Researcher: The target is the Co2+/Mg2+ efflux protein ApaG from Bacteroidota: MNTLTTSGVQISVRTDFRSDLSEITKSSYFHNYQVQIQNTNSFPIQLKTRDWYIFDSLNEDRYVRGAGVVGEYPILKPGESFQYTSGCDLRSEIGYMKGFYTFINLLDGNLFEAVVPDFRLEYPAKLN

The starting nanobody is: EVQLVESGGGVVQPGGSLRLSCAASGFTISNYALYWYRQAAGIERELIASISSRGNPYYVDSVKGRFTISRDNSENTMYLQMNSLRAEDTGLYYCAADNVGFAPSGIDYWGQGTLVTVSS

Modelled complex:
């Protein structure tokens, strides 16, 4: 699990390879990632957008910008956390994701970014 | 064939109301986040409202309190109730769908849009 705090927002990521959702013989490697977001600022914030950069060694790099996360726009008071799970398919046994969330400071209306720690998506057979 | 089809657009006076519908076919909306976007002439599409697969709505400030998004999974349809319409609400309204449990992709499906014109 990788953790990084930027702009007073602590972001932690865990990954899980899903053999049940993968088709290895067709080069389809599906991973879940679980994100926990904690507001360590003294002001309330709201998540507005996500930006993902996905690196897949046998495929083109992918970039995704989207509104919210999993259809949600959490409002986090000081100290509050939000957790969600989503998934990423790779064509390769190895890849990684990096990105950031854009938040609004609900006291002053200013937008700011918080960085997601880079995390690997790795098919477990390489660990033997 | 996967489609999202908007309906309910039209011409209305300022202060009036319209109800937009977005009917999905070729897939079921239950695992999707659903969105309404608006495009005014010469401007890129902008998000105006969304509703999560669990039914949690979100609104941008310019429509908050005037618009209500809802979904009816049994009818495979999303709605936008628009009240207290203003001239600045004029534009082409698109629905969109995003599968929340699969890949970090953006919008999976877009509708073709329904025109809303607010003028006296």
């Amino acid at each position: 699990m990788n953790t990084l705090t930027t702009s007073g927002v602590q972001i932690s990521v865990r990954t899980d390879f899903r053999s049940d959702l993968s088709e290895i013989t067709k080069s389809s490697y599906f991973h879940n990632y679980q994100v926990q977001i904690q507001n360590t600022n003294s002001f309330p914030i709201q998540l507005k957008t996500r930006d993902w950069y996905i690196f897949d060694s046998l495929n083109e790099d992918r970039y995704v910008r989207g509104a919210g996360v999993v259809g949600e726009y959490p409002i986090l008071k000081p100290g509050e956390s939000f957790q969600y799970t989503s998934g990423c398919d790779l064509r390769s046994e190895i890849g990684y994701m990096k990105g950031f969330y854009t938040f609004i400071n609900l006291l002053d209306g200013n937008l700011f970014e918080a960085v997601v720690p880079d995390f690997r998506l790795e098919y477990p057979a390489k660990l033997n | 064939e996967v489609q999202l089809v908007e309906s309910g657009g039209g011409v209305v006076q300022p202060g009036g109301s319209l109800r937009l519908s977005c009917a999905a076919s070729g897939f079921t909306i239950s695992n999707y986040a659903l969105y309404w976007y608006r495009q005014a002439a010469g401007i890129e599409r902008e998000l105006i409202a969304s509703i999560s697969s669990r039914g949690n709505p979100y609104y941008v400030d310019s429509v908050k309190g005037r618009f209500t998004i809802s979904r009816d999974n049994s009818e495979n349809t999303m709605y936008l109730q628009m009240n207290s319409l203003r001239a600045e609400d004029t534009g082409l309204y698109y629905c969109a769908a995003d599968n929340v449990g699969f890949a970090p992709s953006g919008i999976d499906y877009w509708g073709q849009g329904t025109l809303v014109t607010v003028s006296s």

Every structure and binding effect discussed here is computed, not measured.

Is D98E, numbering sequentially along the nanobody, predicted to improve on the starting design?

Modeller: Yes, an improvement. The starting design has no reliable placement on the target, whereas E98, in CDR3, forms a salt bridge with target R50. Glutamate's extra methylene may give the charge the reach it needs. This variant becomes the template for further mutations.

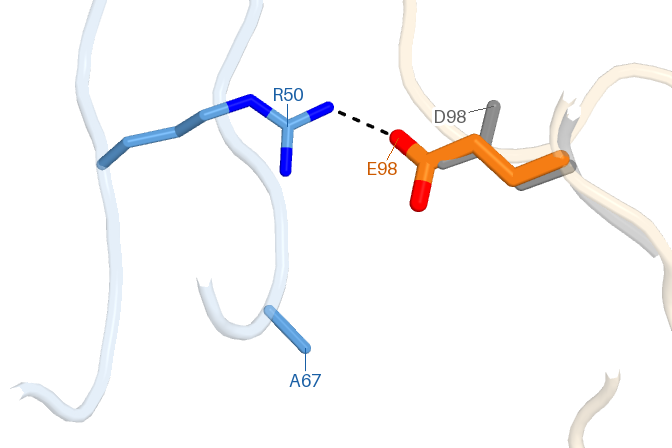
D98E beside target R50 and A67, with the old side chain gray, the new one orange and target residues blue. Here and below, any dashes link polar atoms that lie close in one sampled model; the text follows the consensus of the predictions, so the two can differ.

Researcher: Does the G106Q variant gain or lose affinity compared with the template?

Modeller: It loses predicted affinity. Either residue at this CDR3 position only grazes target R50 and V64, but binder P104 loses its packing against target M97. The loop may need glycine's flexibility, and G106 stays.

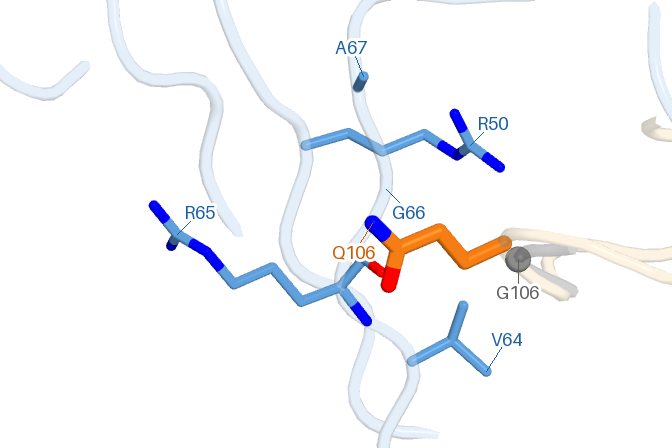
G106Q near target R50 and V64 to A67.

Researcher: Should I expect S50D to leave binding intact, or change it?

Modeller: Expect it to stay intact. In CDR2, serine hardly reaches target Y73, while aspartate hydrogen-bonds to it and rests against it. Binder A103 also gains a backbone hydrogen bond to target S86. The added contacts bring no clear benefit, so the template keeps serine.

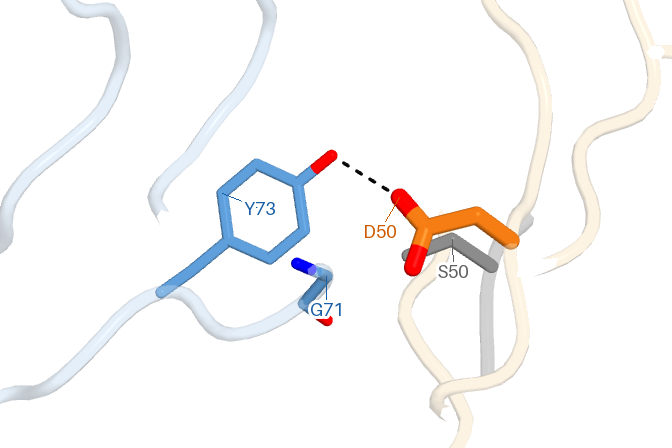
S50D with target G71 and Y73.

Researcher: Does P104S reduce affinity for the target?

Modeller: No, predicted affinity rises sharply. The CDR3 proline lies against target Y33, W52, I54, C88 and M97. Serine retains only C88 of these, but hydrogen-bonds to the backbone of target G87.

Nearby hydrogen bonds rearrange: binder G101 replaces A103 in pairing with the G87 backbone, and the backbones of binder F102 and A103 bond to target S86 and R50, respectively. Removing proline's ring probably lets the loop settle along this target strand. The mutation is carried forward.

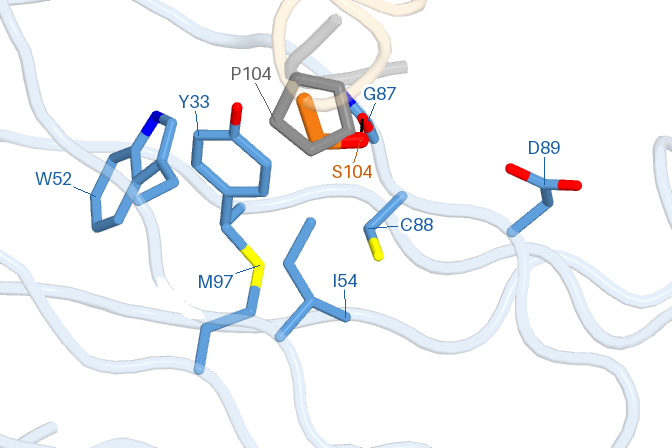
P104S among target Y33, W52, I54, G87, C88 and M97.

Researcher: Does V100P together with A103P raise, lower or preserve binding?

Modeller: It lowers predicted binding greatly. Binder position 100 keeps its contacts with target V70 and S86. Position 103 still bonds to target R50, but trades its backbone hydrogen bond to S86 for packing, consistent with proline lacking an amide hydrogen. Binder F102 also loses its S86 bond and its contact with target D89. Neither mutation can be blamed alone, and both are dropped.

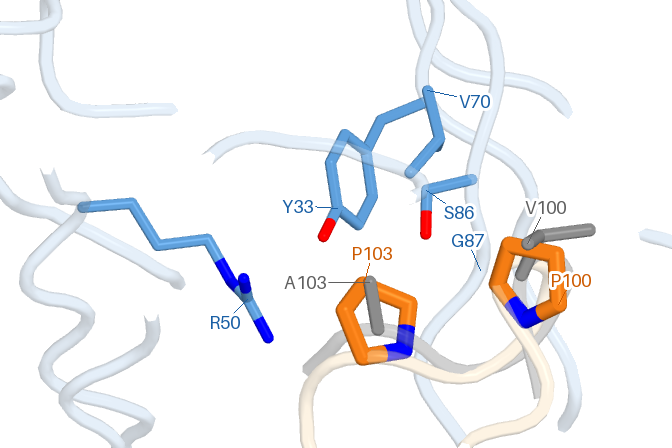
V100P and A103P with target R50, V70, S86 and G87.

Researcher: How does S104Q rate: helpful, harmful or neutral?

Modeller: Very harmful to modelled binding. Glutamine gives up serine's contacts with target G87 and C88 and merely brushes V64, while binder F102 loses its backbone bond to target S86. Polarity alone seems insufficient, perhaps because the side chain must also be short. S104 stays.

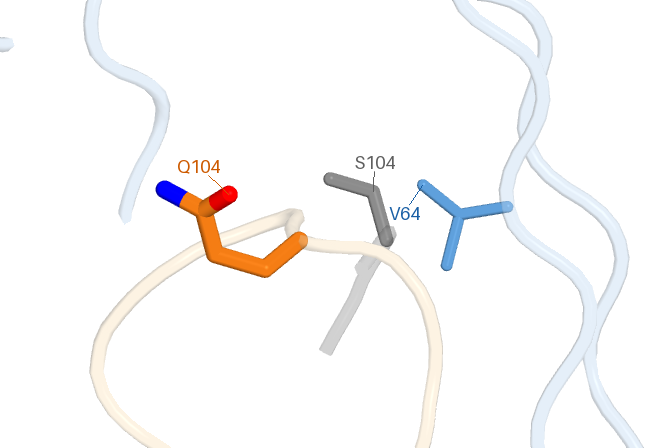
S104Q near target V64, with the old binder laid onto the new pose.

Researcher: Is the G101Y variant predicted to improve on the template?

Modeller: No, it is roughly equal. This CDR3 residue pairs with target G87 backbone to backbone, which tyrosine does too. Binder F102 loses its bond to target S86 at little apparent cost. The template is unchanged.

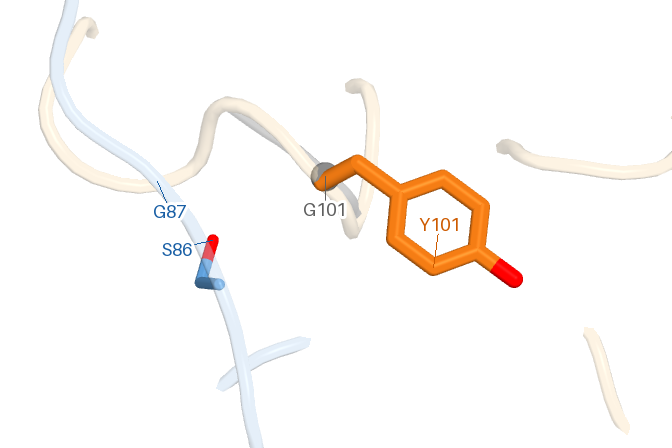
G101Y beside target S86 and G87.

Researcher: Does the variant with R54V and S104F gain or lose affinity?

Modeller: It is predicted to lose a great deal. In CDR2, valine cannot maintain arginine's salt bridge with target E72, and binder S52 stops packing there. Phenylalanine lies against target R62, C88 and D89 but lacks serine's bond to G87, and binder F102 loses its contacts with target S86 and D89. Either loop could be responsible, and neither mutation is kept.

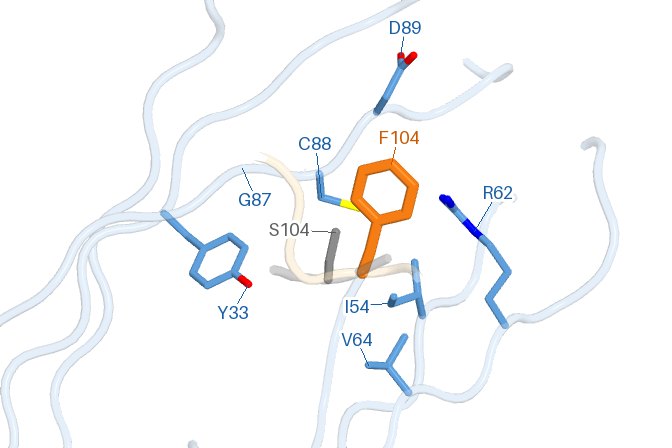
S104F among target R62, G87, C88 and D89.

Researcher: Should I expect Y58F to change binding?

Modeller: Yes, expect a change for the worse. This CDR2 ring still rests against target Y73, but removing its hydroxyl removes the hydrogen bond to target K48. That bond appears useful, and tyrosine remains.

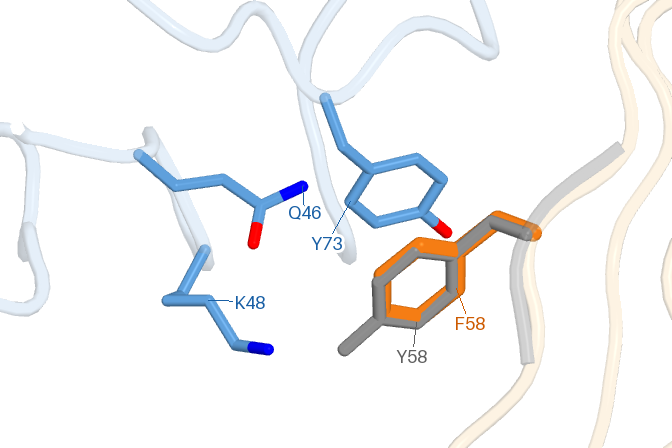
Y58F with target Q46, K48 and Y73.

Researcher: Does Y58L reduce affinity?

Modeller: Yes, predicted affinity falls steeply. With leucine replacing the tyrosine that meets target K48 and Y73, the nanobody can no longer be placed reliably. Phenylalanine costs less, suggesting that the aromatic ring matters as well as the hydroxyl. The variant is set aside.

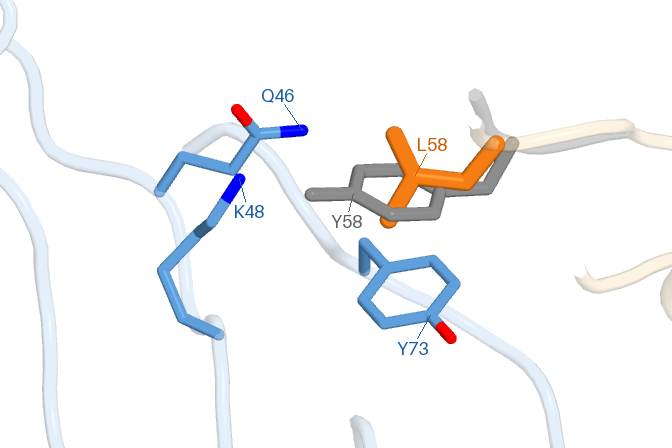
Y58L with target Q46, K48 and Y73.

Researcher: Does S52H combined with Y58F raise, lower or preserve binding?

Modeller: It lowers computed binding substantially. In CDR2, histidine retains serine's contacts with target G71 and E72, while F58 keeps target Y73 but again loses K48. Binder N56 loses its hydrogen bond to E72, although binder Y35 gains one to the G71 backbone. The drop exceeds that of Y58F alone, so histidine's bulk may disturb its neighbours. Both are discarded.

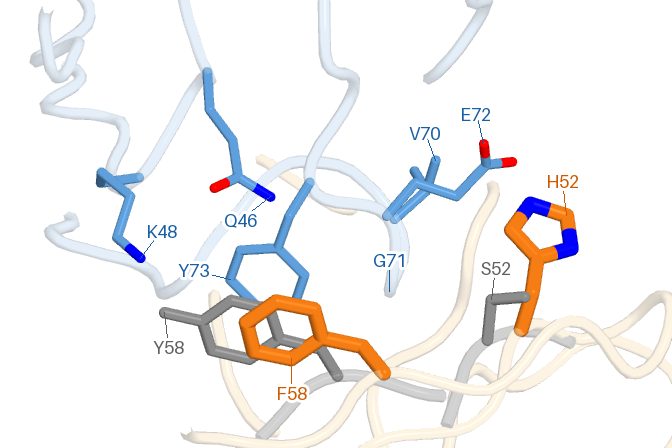
S52H and Y58F near target K48, G71, E72 and Y73.

Researcher: Does E98Y help, hurt or make no difference?

Modeller: It hurts predicted binding badly. Tyrosine cannot form glutamate's salt bridge with target R50, and no dependable binding arrangement emerges. Given that aspartate also falls short, this position seems to need both charge and reach. E98 stays.

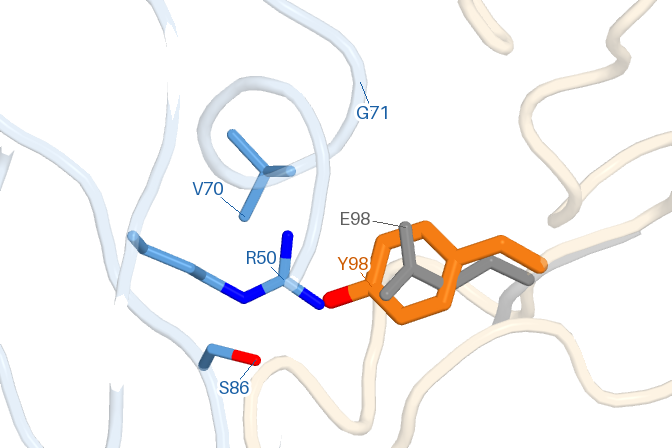
E98Y with target R50, V70, G71 and S86.

Researcher: Is F102D predicted to be an improvement?

Modeller: No, it is about level. Aspartate at this CDR3 position still touches target F30, but loses the packing against target D89 and the backbone bond to S86. The contacts do not explain why so large a chemical change is tolerated. The template retains phenylalanine.

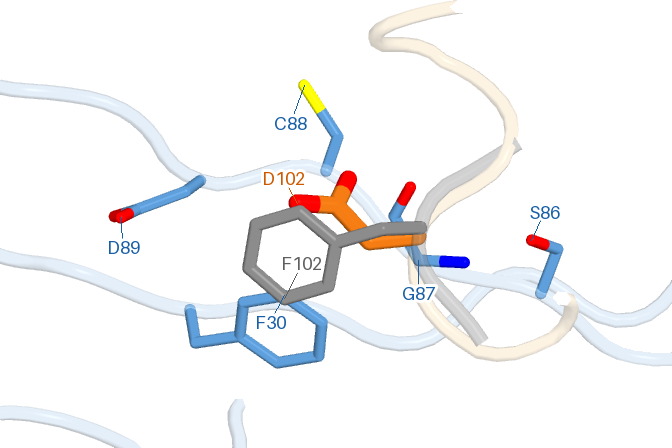
F102D near target F30 and S86 to D89.

Researcher: Does the S105R variant gain or lose affinity?

Modeller: It gains predicted affinity. The CDR3 serine only skims target V64, whereas the long, positive arginine makes a salt bridge with target D89. That likely outweighs losing the backbone bond from binder F102 to target S86. R105 joins the template.

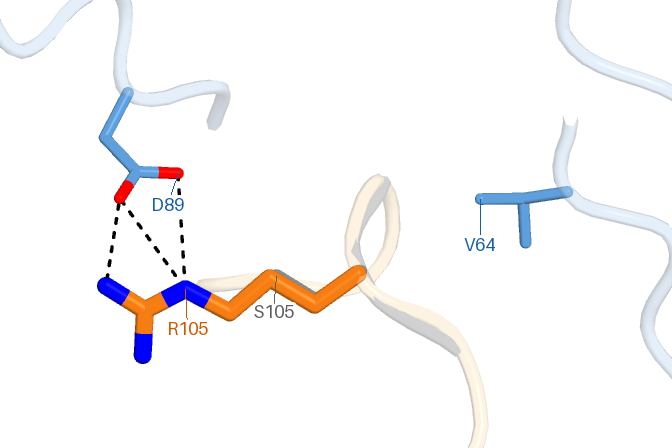
S105R with target V64 and D89.

Researcher: Should I expect the reversion S104P to leave binding intact?

Modeller: No, expect it to be much worse. Proline packs against target Y33, I54, C88 and M97 but forfeits the hydrogen bond to G87. Broader hydrophobic contact again seems a poor exchange for serine's fit, so serine stays.

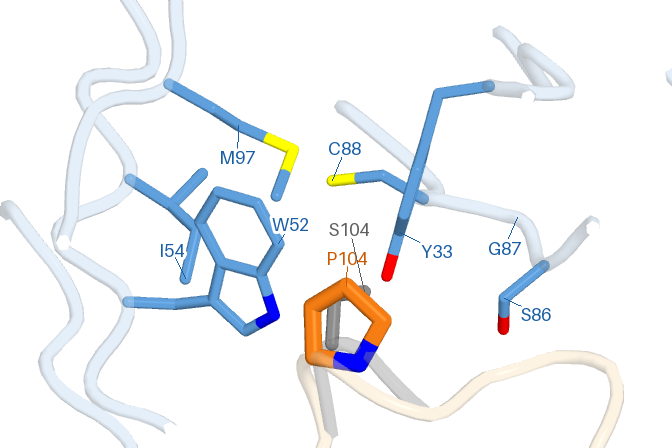
S104P among target Y33, I54, G87, C88 and M97.

Researcher: Do G101F and A103M together reduce affinity?

Modeller: No, predicted affinity increases. Binder F101 preserves the backbone pairing with target G87. Binder M103 keeps alanine's backbone bonds to target R50 and S86, and adds packing against both, as well as V69 and V70. A flexible hydrophobic side chain plausibly suits that patch, although neither mutation is tested alone. Both are kept.

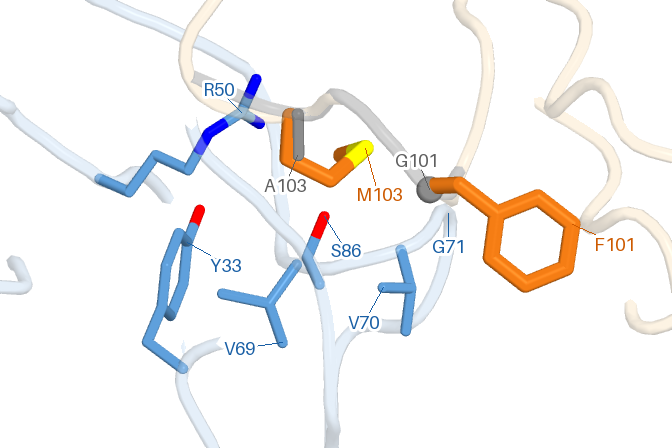
G101F and A103M with target R50, V69, V70 and S86.

Researcher: Which design is best overall?

Modeller: The one carrying D98E, G101F, A103M, P104S and S105R, all in CDR3. It has a confidently modelled interface and is predicted to bind far better than the start.

Its sequence is: EVQLVESGGGVVQPGGSLRLSCAASGFTISNYALYWYRQAAGIERELIASISSRGNPYYVDSVKGRFTISRDNSENTMYLQMNSLRAEDTGLYYCAAENVFFMSRGIDYWGQGTLVTVSS

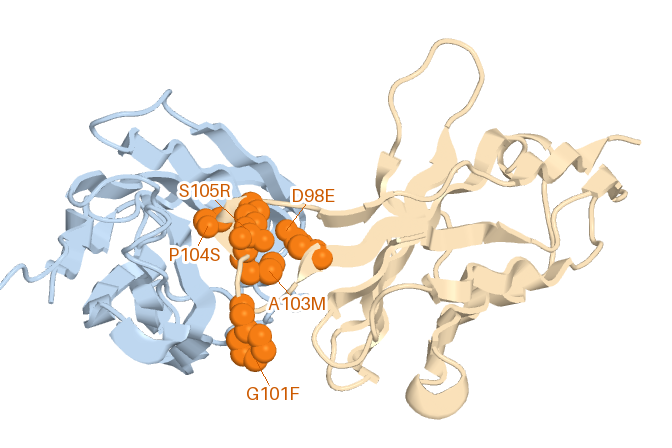
The whole final complex, with the target pale blue, the binder pale orange and side chains that differ from the start as orange spheres.

Researcher: What does this target want from a binder?

Modeller: The predictions favor a CDR3 whose backbone hydrogen-bonds to target S86 and G87 through binder positions 100, 101 and 103. They favor long charged residues on either side: E98 for target R50 and R105 for target D89. Binder position 104 does best with a small serine that bonds to the target backbone. Hydrophobic V100 and M103 cover the patch around target V70, with M103 supported only alongside F101. Binder positions 101 and 102 appear more tolerant.

In CDR2, the predictions favor Y58, with its ring against target Y73 and its hydroxyl at target K48, and compact polar S52 and N56 facing target E72.

They argue against proline or bulky residues at binder position 104, paired prolines at 100 and 103, glutamine in place of G106, shortening or neutralizing E98, and stripping Y58 of its hydroxyl or ring.